# Redesigning a minibinder against a phospholipase D family protein

The binder covered a surface made of an exposed strand, a neighbouring helix and loop, and the C-terminal region of the target, a phospholipase D family protein from the Terrabacteria group. All structures and binding outcomes here were computed, and none was measured.

Target sequence: MDSESLFHAPDEGKIGFRLPRNEEIYEEVVVNGILLASRRIWIATANLKDLHIKRGRRYLPILEVFDALASSGVEIRLIHSGVPSRPFQESLRRCRNLLDGGMEMLVCPRVHFKMVVVDGKAAYSGSANFTGAGMGVKGKDKRNFELGFWTDLPPLVEELSRIFDRAWCGEECGRCRRRSFCPAPID

Starting binder sequence: MQHIVYYRLPPPDDPRFAAGQEDFLRFAEPLRARFRPRGYRAEVKYFLARDGAQVNKLIFIPR

Folding the sequences together gives this model.
């Protein structure tokens, strides 16, 4: 039992089914989800940018935390359709535990859903991309208006995990009509 | 048993990247054709190397 759970009653560590909006997505999905991962982080997004988080009074790229998590054995998978931003690429180059396979990436032009699955136990999907304006720490007047759900209900988490895994393993690629200009075709 | 072939491309923000992707696909097709009748499916994942290059993992997995 961690010390943070002492402040959350009656639903210690439980999410149920929530509809976080705007900055709530950062607070619930990122801070109380992704950053606390112990086994795996699966992310699917259309746009991929270098989002920042706040630790104390410091602002830092989320990839620095991913680097520490990968060092601890957390599996990180990332599916994207858009080209990762240059700042994302520059932050990643400084993360020695994410480089050389610590974070595996798949480009799929057909992925438009935005999804996060943490430890196979909690899942987000909604409008917010993996970007500063979508999921990062930004002021109320600078961020996008976003809506999604965040849940630890097993049937829903299992379904989102399956959707992610189908894309990751290329289950749709055999009949894909975009195959001729796909940078990463899967058989 | 899995077989993995690593292929290096320019960094994603390099002007030569698009040509590198075309070269990769051309490189990969004979291998995919060779493994397909042996009951393998192919996947492509990638990571970035320390110098910023994109390294594709062409992964052959038994069906």
């Amino acid at each position: 039992m961690d010390s943070e759970s002492l402040f959350h009653a009656p639903d210690e560590g439980k999410i149920g089914f929530r509809l976080p909006r705007n900055e709530e997505i950062y607070e619930e999905v990122v801070v109380n989800g992704i950053l606390l991962a112990s086994r795996r982080i699966w992310i699917a997004t259309a746009n991929l940018k270098d989002l920042h988080i706040k630790r104390g009074r410091r602002y830092l790229p989320i990839l620095e935390v991913f680097d520490a998590l990968a060092s601890s054995g957390v599996e990180i998978r990332l599916i994207h359709s858009g080209v990762p931003s240059r700042p994302f690429q520059e932050s990643l180059r400084r993360c020695r535990n994410l480089l050389d396979g610590g974070m595996e990436m798949l480009v799929c032009p057909r992925v438009h859903f935005k999804m996060v699955v943490v430890d196979g136990k909690a899942a987000y999907s909604g409008s917010a991309n993996f970007t500063g304006a979508g999921m990062g720490v930004k002021g109320k007047d600078k961020r996008n208006f976003e809506l999604g759900f965040w849940t630890d209900l097993p049937p829903l988490v299992e379904e989102l995990s399956r959707i992610f895994d189908r894309a990751w393993c290329g289950e749709e690629c055999g009949r894909c009509r975009r195959r001729s200009f796909c940078p990463a075709p899967i058989d | 048993m899995q077989h993995i072939v690593y292929y290096r491309l320019p960094p994603p923000d390099d002007p030569r990247f698009a040509a590198g992707q075309e070269d990769f696909l051309r490189f990969a097709e004979p291998l995919r054709a060779r493994f397909r009748p042996r009951g393998y499916r192919a996947e492509v994942k990638y990571f970035l190397a320390r110098d910023g290059a994109q390294v594709n993992k062409l992964i052959f997995i038994p069906r």

The binder's second strand ran across this surface, with Tyr46 pairing backbone to backbone with target Met105. Its first helix lay against the target's tail, around Pro185 and Asp187. Each trial mutated the best design so far, called the template, and was compared with it.

Trial 1. Introduced into the starting design, Leu48→Phe produced a predicted gain in binding. At the end of the second strand, leucine had rested on target Gln89 and Leu92. Phenylalanine kept Leu92, exchanged Gln89 for Met105 and formed a backbone hydrogen bond with target Asp100. The larger ring probably filled this hydrophobic patch better. The variant became the template.

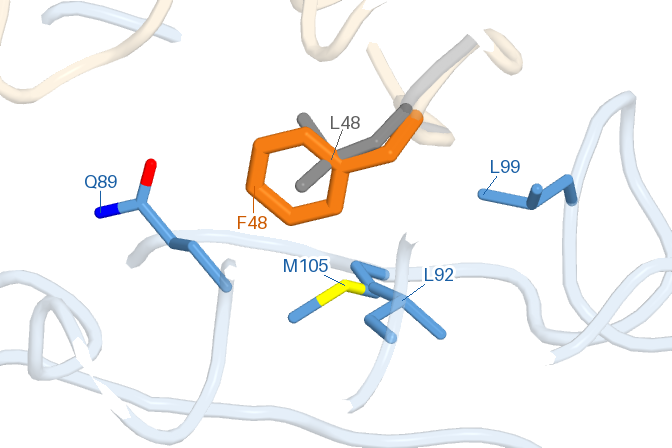
Leu48→Phe beside target Gln89, Leu92, Leu99 and Met105, with the old side chain gray, the new one orange and target residues blue. Dashes in these pictures mark polar contacts in a single prediction; a bond that most other predictions lack is treated as absent in the text.

Trial 2. With Phe47→Tyr, predicted affinity was neither raised nor lowered. Either ring on the second strand lay against target Asp100 and Gly101, and the added hydroxyl found no hydrogen-bond partner on the target. Binder Arg50 gained contact with target Arg96, but the template stayed unchanged.

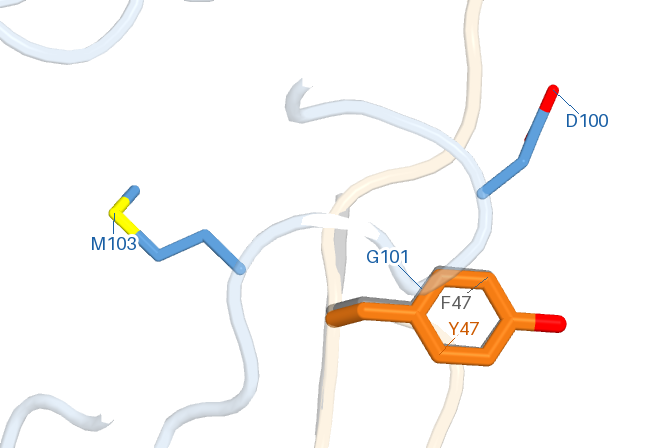
Phe47→Tyr beside target Asp100, Gly101 and Met103.

Trial 3. Lys45→Arg + Ile59→Asn + Arg63→His amounted to a predicted improvement. On the second strand, Arg45 retained lysine's packing and hydrogen bond with target Trp168 but left Leu106. Position 59, on the third strand, had no lasting target contact either way, and the terminal His63 gave up a marginal touch on target Asp187. Binder Phe48 picked up target Gln89, while binder Glu43 lost Ile186. These shifts did not explain the gain, and no single mutation could be credited. All three entered the template.

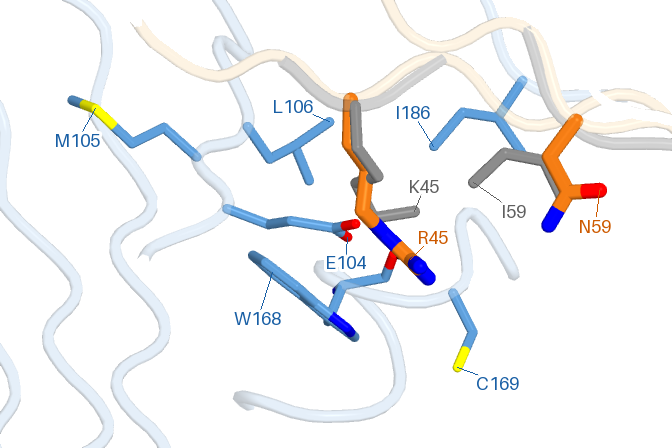
Lys45→Arg and Ile59→Asn, with target Glu104, Met105, Leu106, Trp168, Cys169 and Ile186.

Trial 4. Placed in the template, Gln2→Glu produced a loss in modelled binding and was discarded. Neither residue at this N-terminal position made a stable contact with the target, so the contacts offered no explanation.

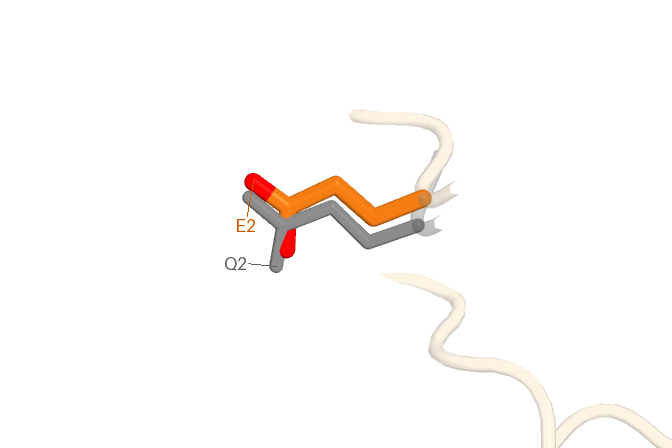
Gln2→Glu, with no target residue near enough to draw.

Trial 5. Phe24→His left the expected affinity about the same. Both rings, projecting from the first helix, only grazed target Pro183, which may be why a more polar one was tolerated. Binder Asp13 gained contact with target Gln89 and a salt bridge to Arg93. The template kept phenylalanine.

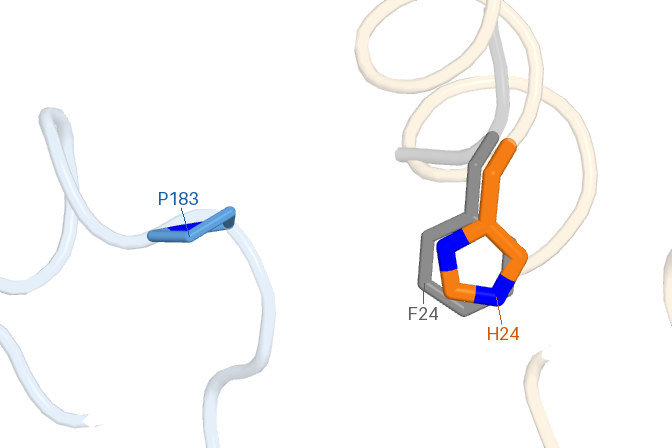
Phe24→His near target Pro183.

Trial 6. Phe24→Glu was a predicted setback. Glutamate also just brushed target Pro183. Binder Ala42 gained packing on target Asp187, while Phe48 lost target Gln89. Since histidine had been tolerated, losing the ring or adding a negative charge may have mattered more than polarity itself. The mutation was dropped.

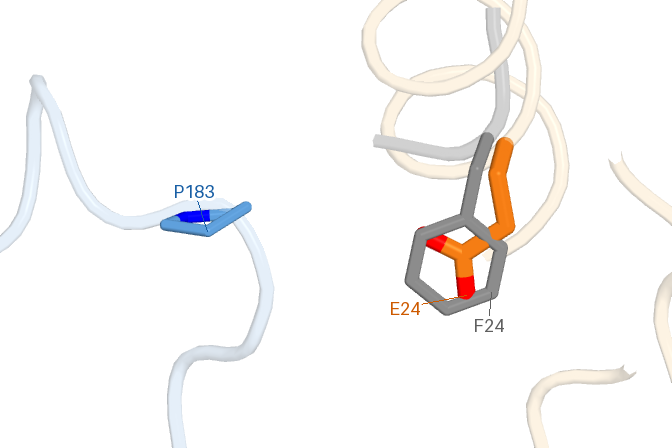
Phe24→Glu near target Pro183.

Trial 7. Together, Ala42→Phe + Val44→His + Ala49→Pro produced a large loss in predicted binding. All three lay on the second strand, where Ala42 had paired with the backbone of target Asp187, Val44 had rested on Ala184, and Ala49 had skimmed Leu99 and Asp100. The variant could not be placed reliably and was rejected. Added bulk or a strand-distorting proline might have been responsible, but their effects were not separated.

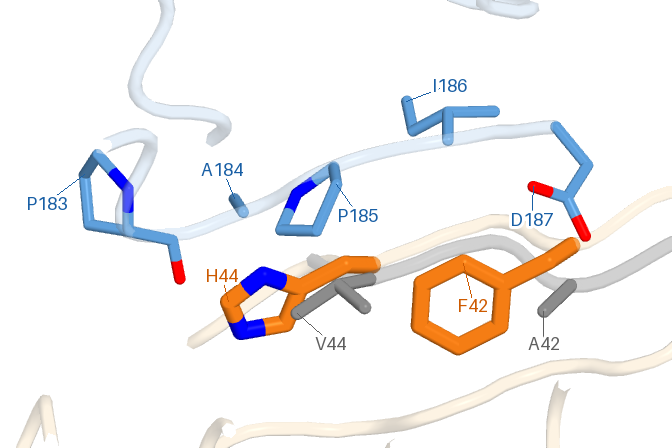
Val44→His and Ala42→Phe beside the target's Pro183–Asp187 stretch.

Trial 8. With Asp13→Leu + Arg41→Phe + Arg45→Phe, computed affinity fell sharply. Asp13, in a binder loop, had formed a salt bridge with target Arg86, while Arg41 and Arg45 had hydrogen-bonded to the backbones of target Cys169 and Trp168. Hydrophobic side chains cannot supply such bonds, a plausible combined cause, although no dependable pose emerged to check. The template stood.

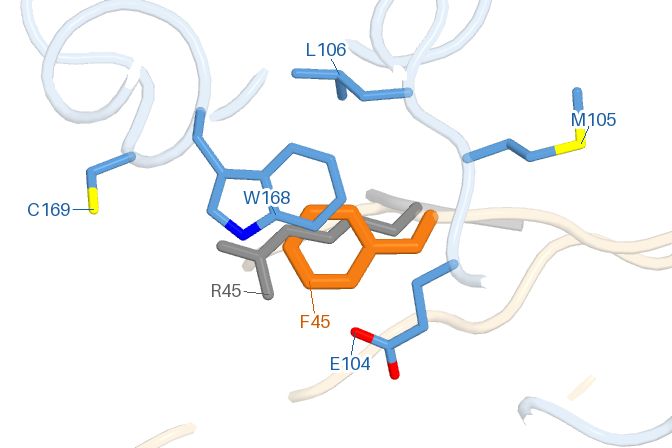
Arg45→Phe beside target Glu104, Met105, Leu106, Trp168 and Cys169.

Trial 9. Arg32→Trp + Arg36→Lys + Phe48→Glu proved a major setback in the predictions. On the first helix, Arg32 had bonded to target Pro185 and Asp187, while Arg36 had hardly reached Asp187. The new binding mode was uncertain. Losing that salt bridge, or putting a charge against target Leu92 and Met105 at position 48, could each have hurt. None was kept.

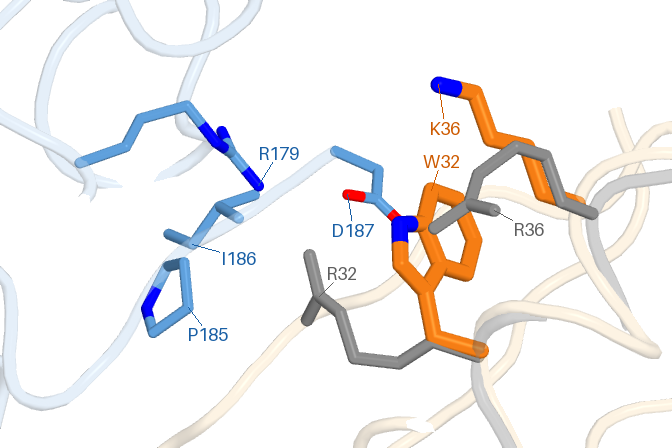
Arg32→Trp and Arg36→Lys, laid onto the template's pose, near target Arg179, Pro185, Ile186 and Asp187.

Trial 10. Introduced on the third strand, Lys57→Arg produced a loss in expected binding and was set aside. The salt bridge to target Glu104 survived. Binder Arg45 also moved against Glu104, and Phe48 lost target Gln89. The bulkier charged group may have fitted less well, though the contacts gave no clear cause.

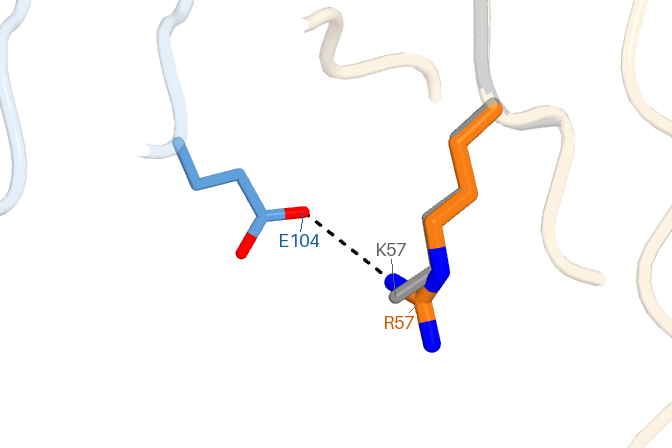
Lys57→Arg beside target Glu104.

Trial 11. Arg50→Thr lowered the predicted affinity. In the loop after the second strand, arginine had lain along target Leu99 and formed a salt bridge with Asp100. Threonine still hydrogen-bonded to Asp100 but lost both the packing and the charge pairing, which probably outweighed binder Glu43 regaining target Ile186. Arginine stayed.

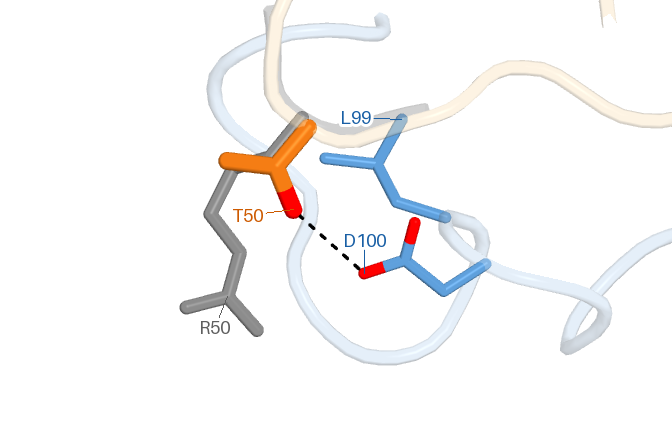
Arg50→Thr beside target Leu99 and Asp100.

Trial 12. Pro12→Glu was a severe computed setback. This loop proline had sat against target Gln89, whereas glutamate lay against Val83 and Pro84. Binder Gln21 also gained contact with target Pro183. Proline restricts the backbone, so it may have held the loop in a shape that suited the target's helix. It was retained.

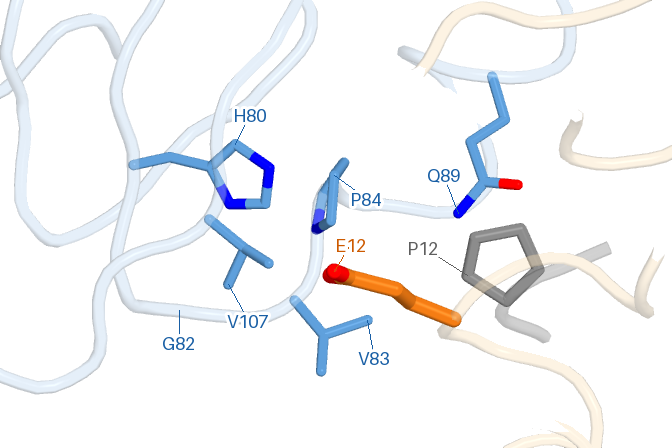
Pro12→Glu with target His80, Gly82, Val83, Pro84, Gln89 and Val107.

Trial 13. In the template, Phe24→Met produced a loss in predicted binding, although methionine reached target Ala184 and binder Arg45 gained a salt bridge to target Glu104. With histidine neutral and both glutamate and methionine worse, this position seemed to prefer a ring, perhaps to support the binder's own fold. Methionine was not adopted.

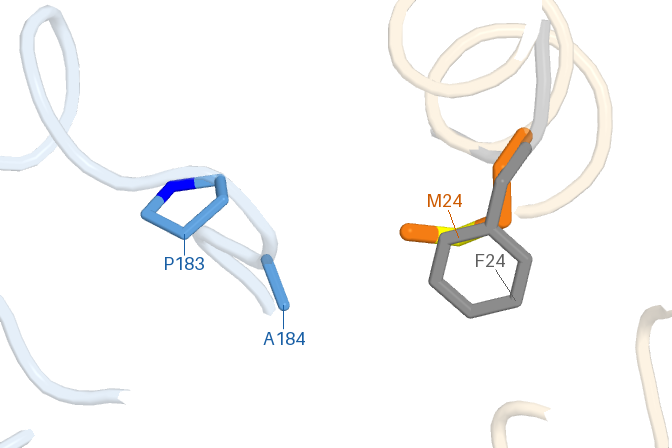
Phe24→Met near target Pro183 and Ala184.

Trial 14. With Asp13→Asn + Arg45→Tyr + Arg50→Met, modelled affinity was lowered. Asn13 lost the salt bridge to target Arg86, and Met50 kept target Leu99 but lost its bonds to Asp100. Tyr45 preserved the Trp168 contacts and added target Leu106. The lost charge pairs were a likely cause, consistent with trial 11, but blame could not be apportioned. The template was unchanged.

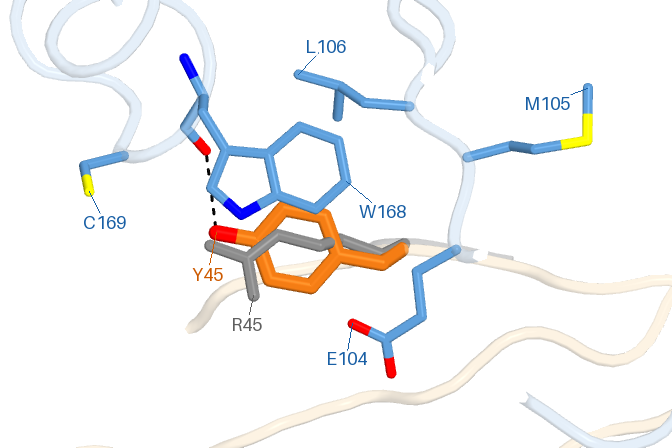
Arg45→Tyr beside target Glu104, Met105, Leu106, Trp168 and Cys169.

Trial 15. Val44→Arg was a predicted improvement. Valine had reached only target Ala184. Arginine extended along Leu106, Cys173, Ala184 and Ile186, hydrogen-bonded to the Ala184 backbone and formed a salt bridge with Asp187. Its long aliphatic stem and charged tip apparently suited a hydrophobic site ending in an acid. Binder Arg32 lost its Pro185 hydrogen bond and Asp187 salt bridge, and Ala42 its backbone pairing, while binder Gln21 and Phe24 gained target Pro183 and Ala184, respectively. This became the template.

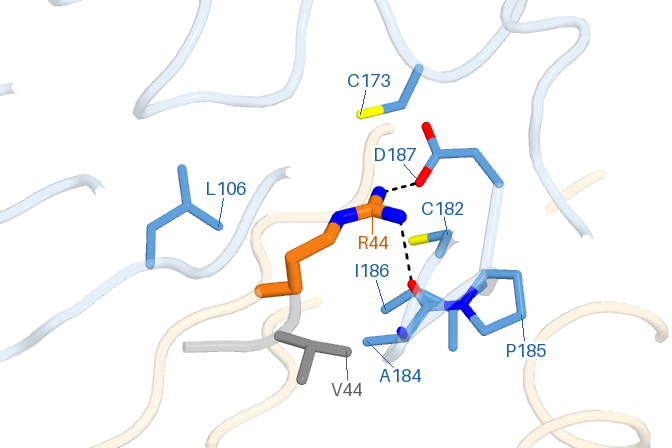
Val44→Arg among target Leu106, Cys173, Cys182 and Ala184–Asp187.

Trial 16. Introduced on the second strand, Glu43→Gln produced a loss in predicted binding. Both residues rested on target Cys169. Binder Ala42 gained contact with target Asp187, but Arg41 lost its hydrogen bond to Cys169, so the glutamate may have helped position that arginine. The mutation was discarded.

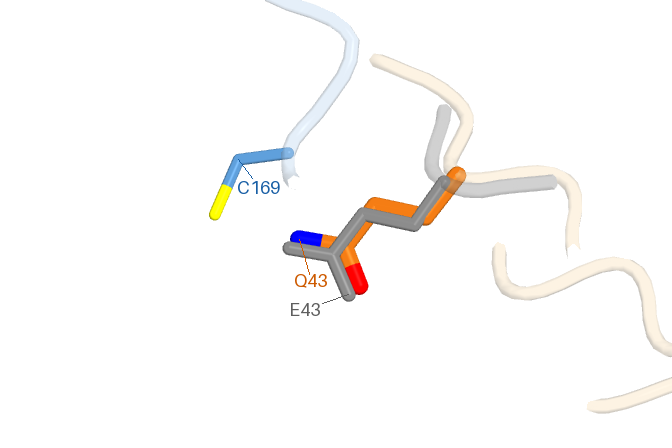
Glu43→Gln beside target Cys169.

The best design was therefore that of trial 15, carrying Val44→Arg + Lys45→Arg + Leu48→Phe + Ile59→Asn + Arg63→His. It was predicted to bind far better than the start, with a confidently modelled interface.

Final binder sequence: MQHIVYYRLPPPDDPRFAAGQEDFLRFAEPLRARFRPRGYRAERRYFFARDGAQVNKLNFIPH

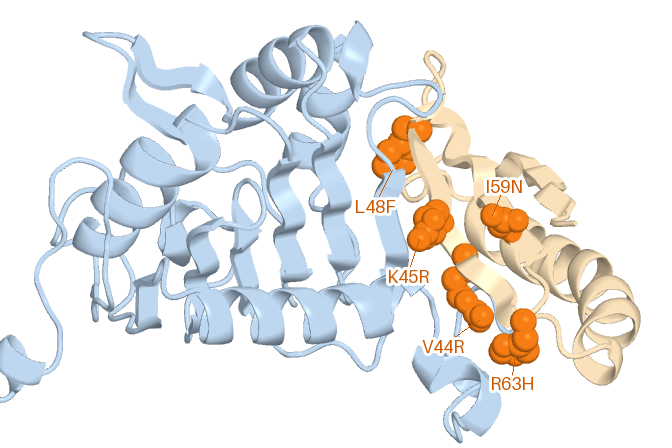
The final complex, with the target pale blue, the binder pale orange and side chains that differ from the start as orange spheres.

The predictions favored an interface carried by the binder's second strand, with Tyr46, never varied, against target His80 and Met105. They favored an aromatic ring at position 48 for target Leu92 and Met105, and a long, positive side chain at 44 to span the hydrophobic surface and reach Asp187. Around these, they favored Arg50 for target Asp100, Lys57 for Glu104, Pro12 against Gln89, glutamate at 43 and a ring at 24. Position 47 accepted phenylalanine or tyrosine. Support for Asp13, Arg32, Arg41 and Arg45 was weaker, since they changed only in combinations.

The predictions disfavored removing charged partners, replacing the loop proline with glutamate, placing an acid at 2 or 24, and combining bulky residues with a proline in the central strand. Extra contacts alone did not ensure better predicted binding.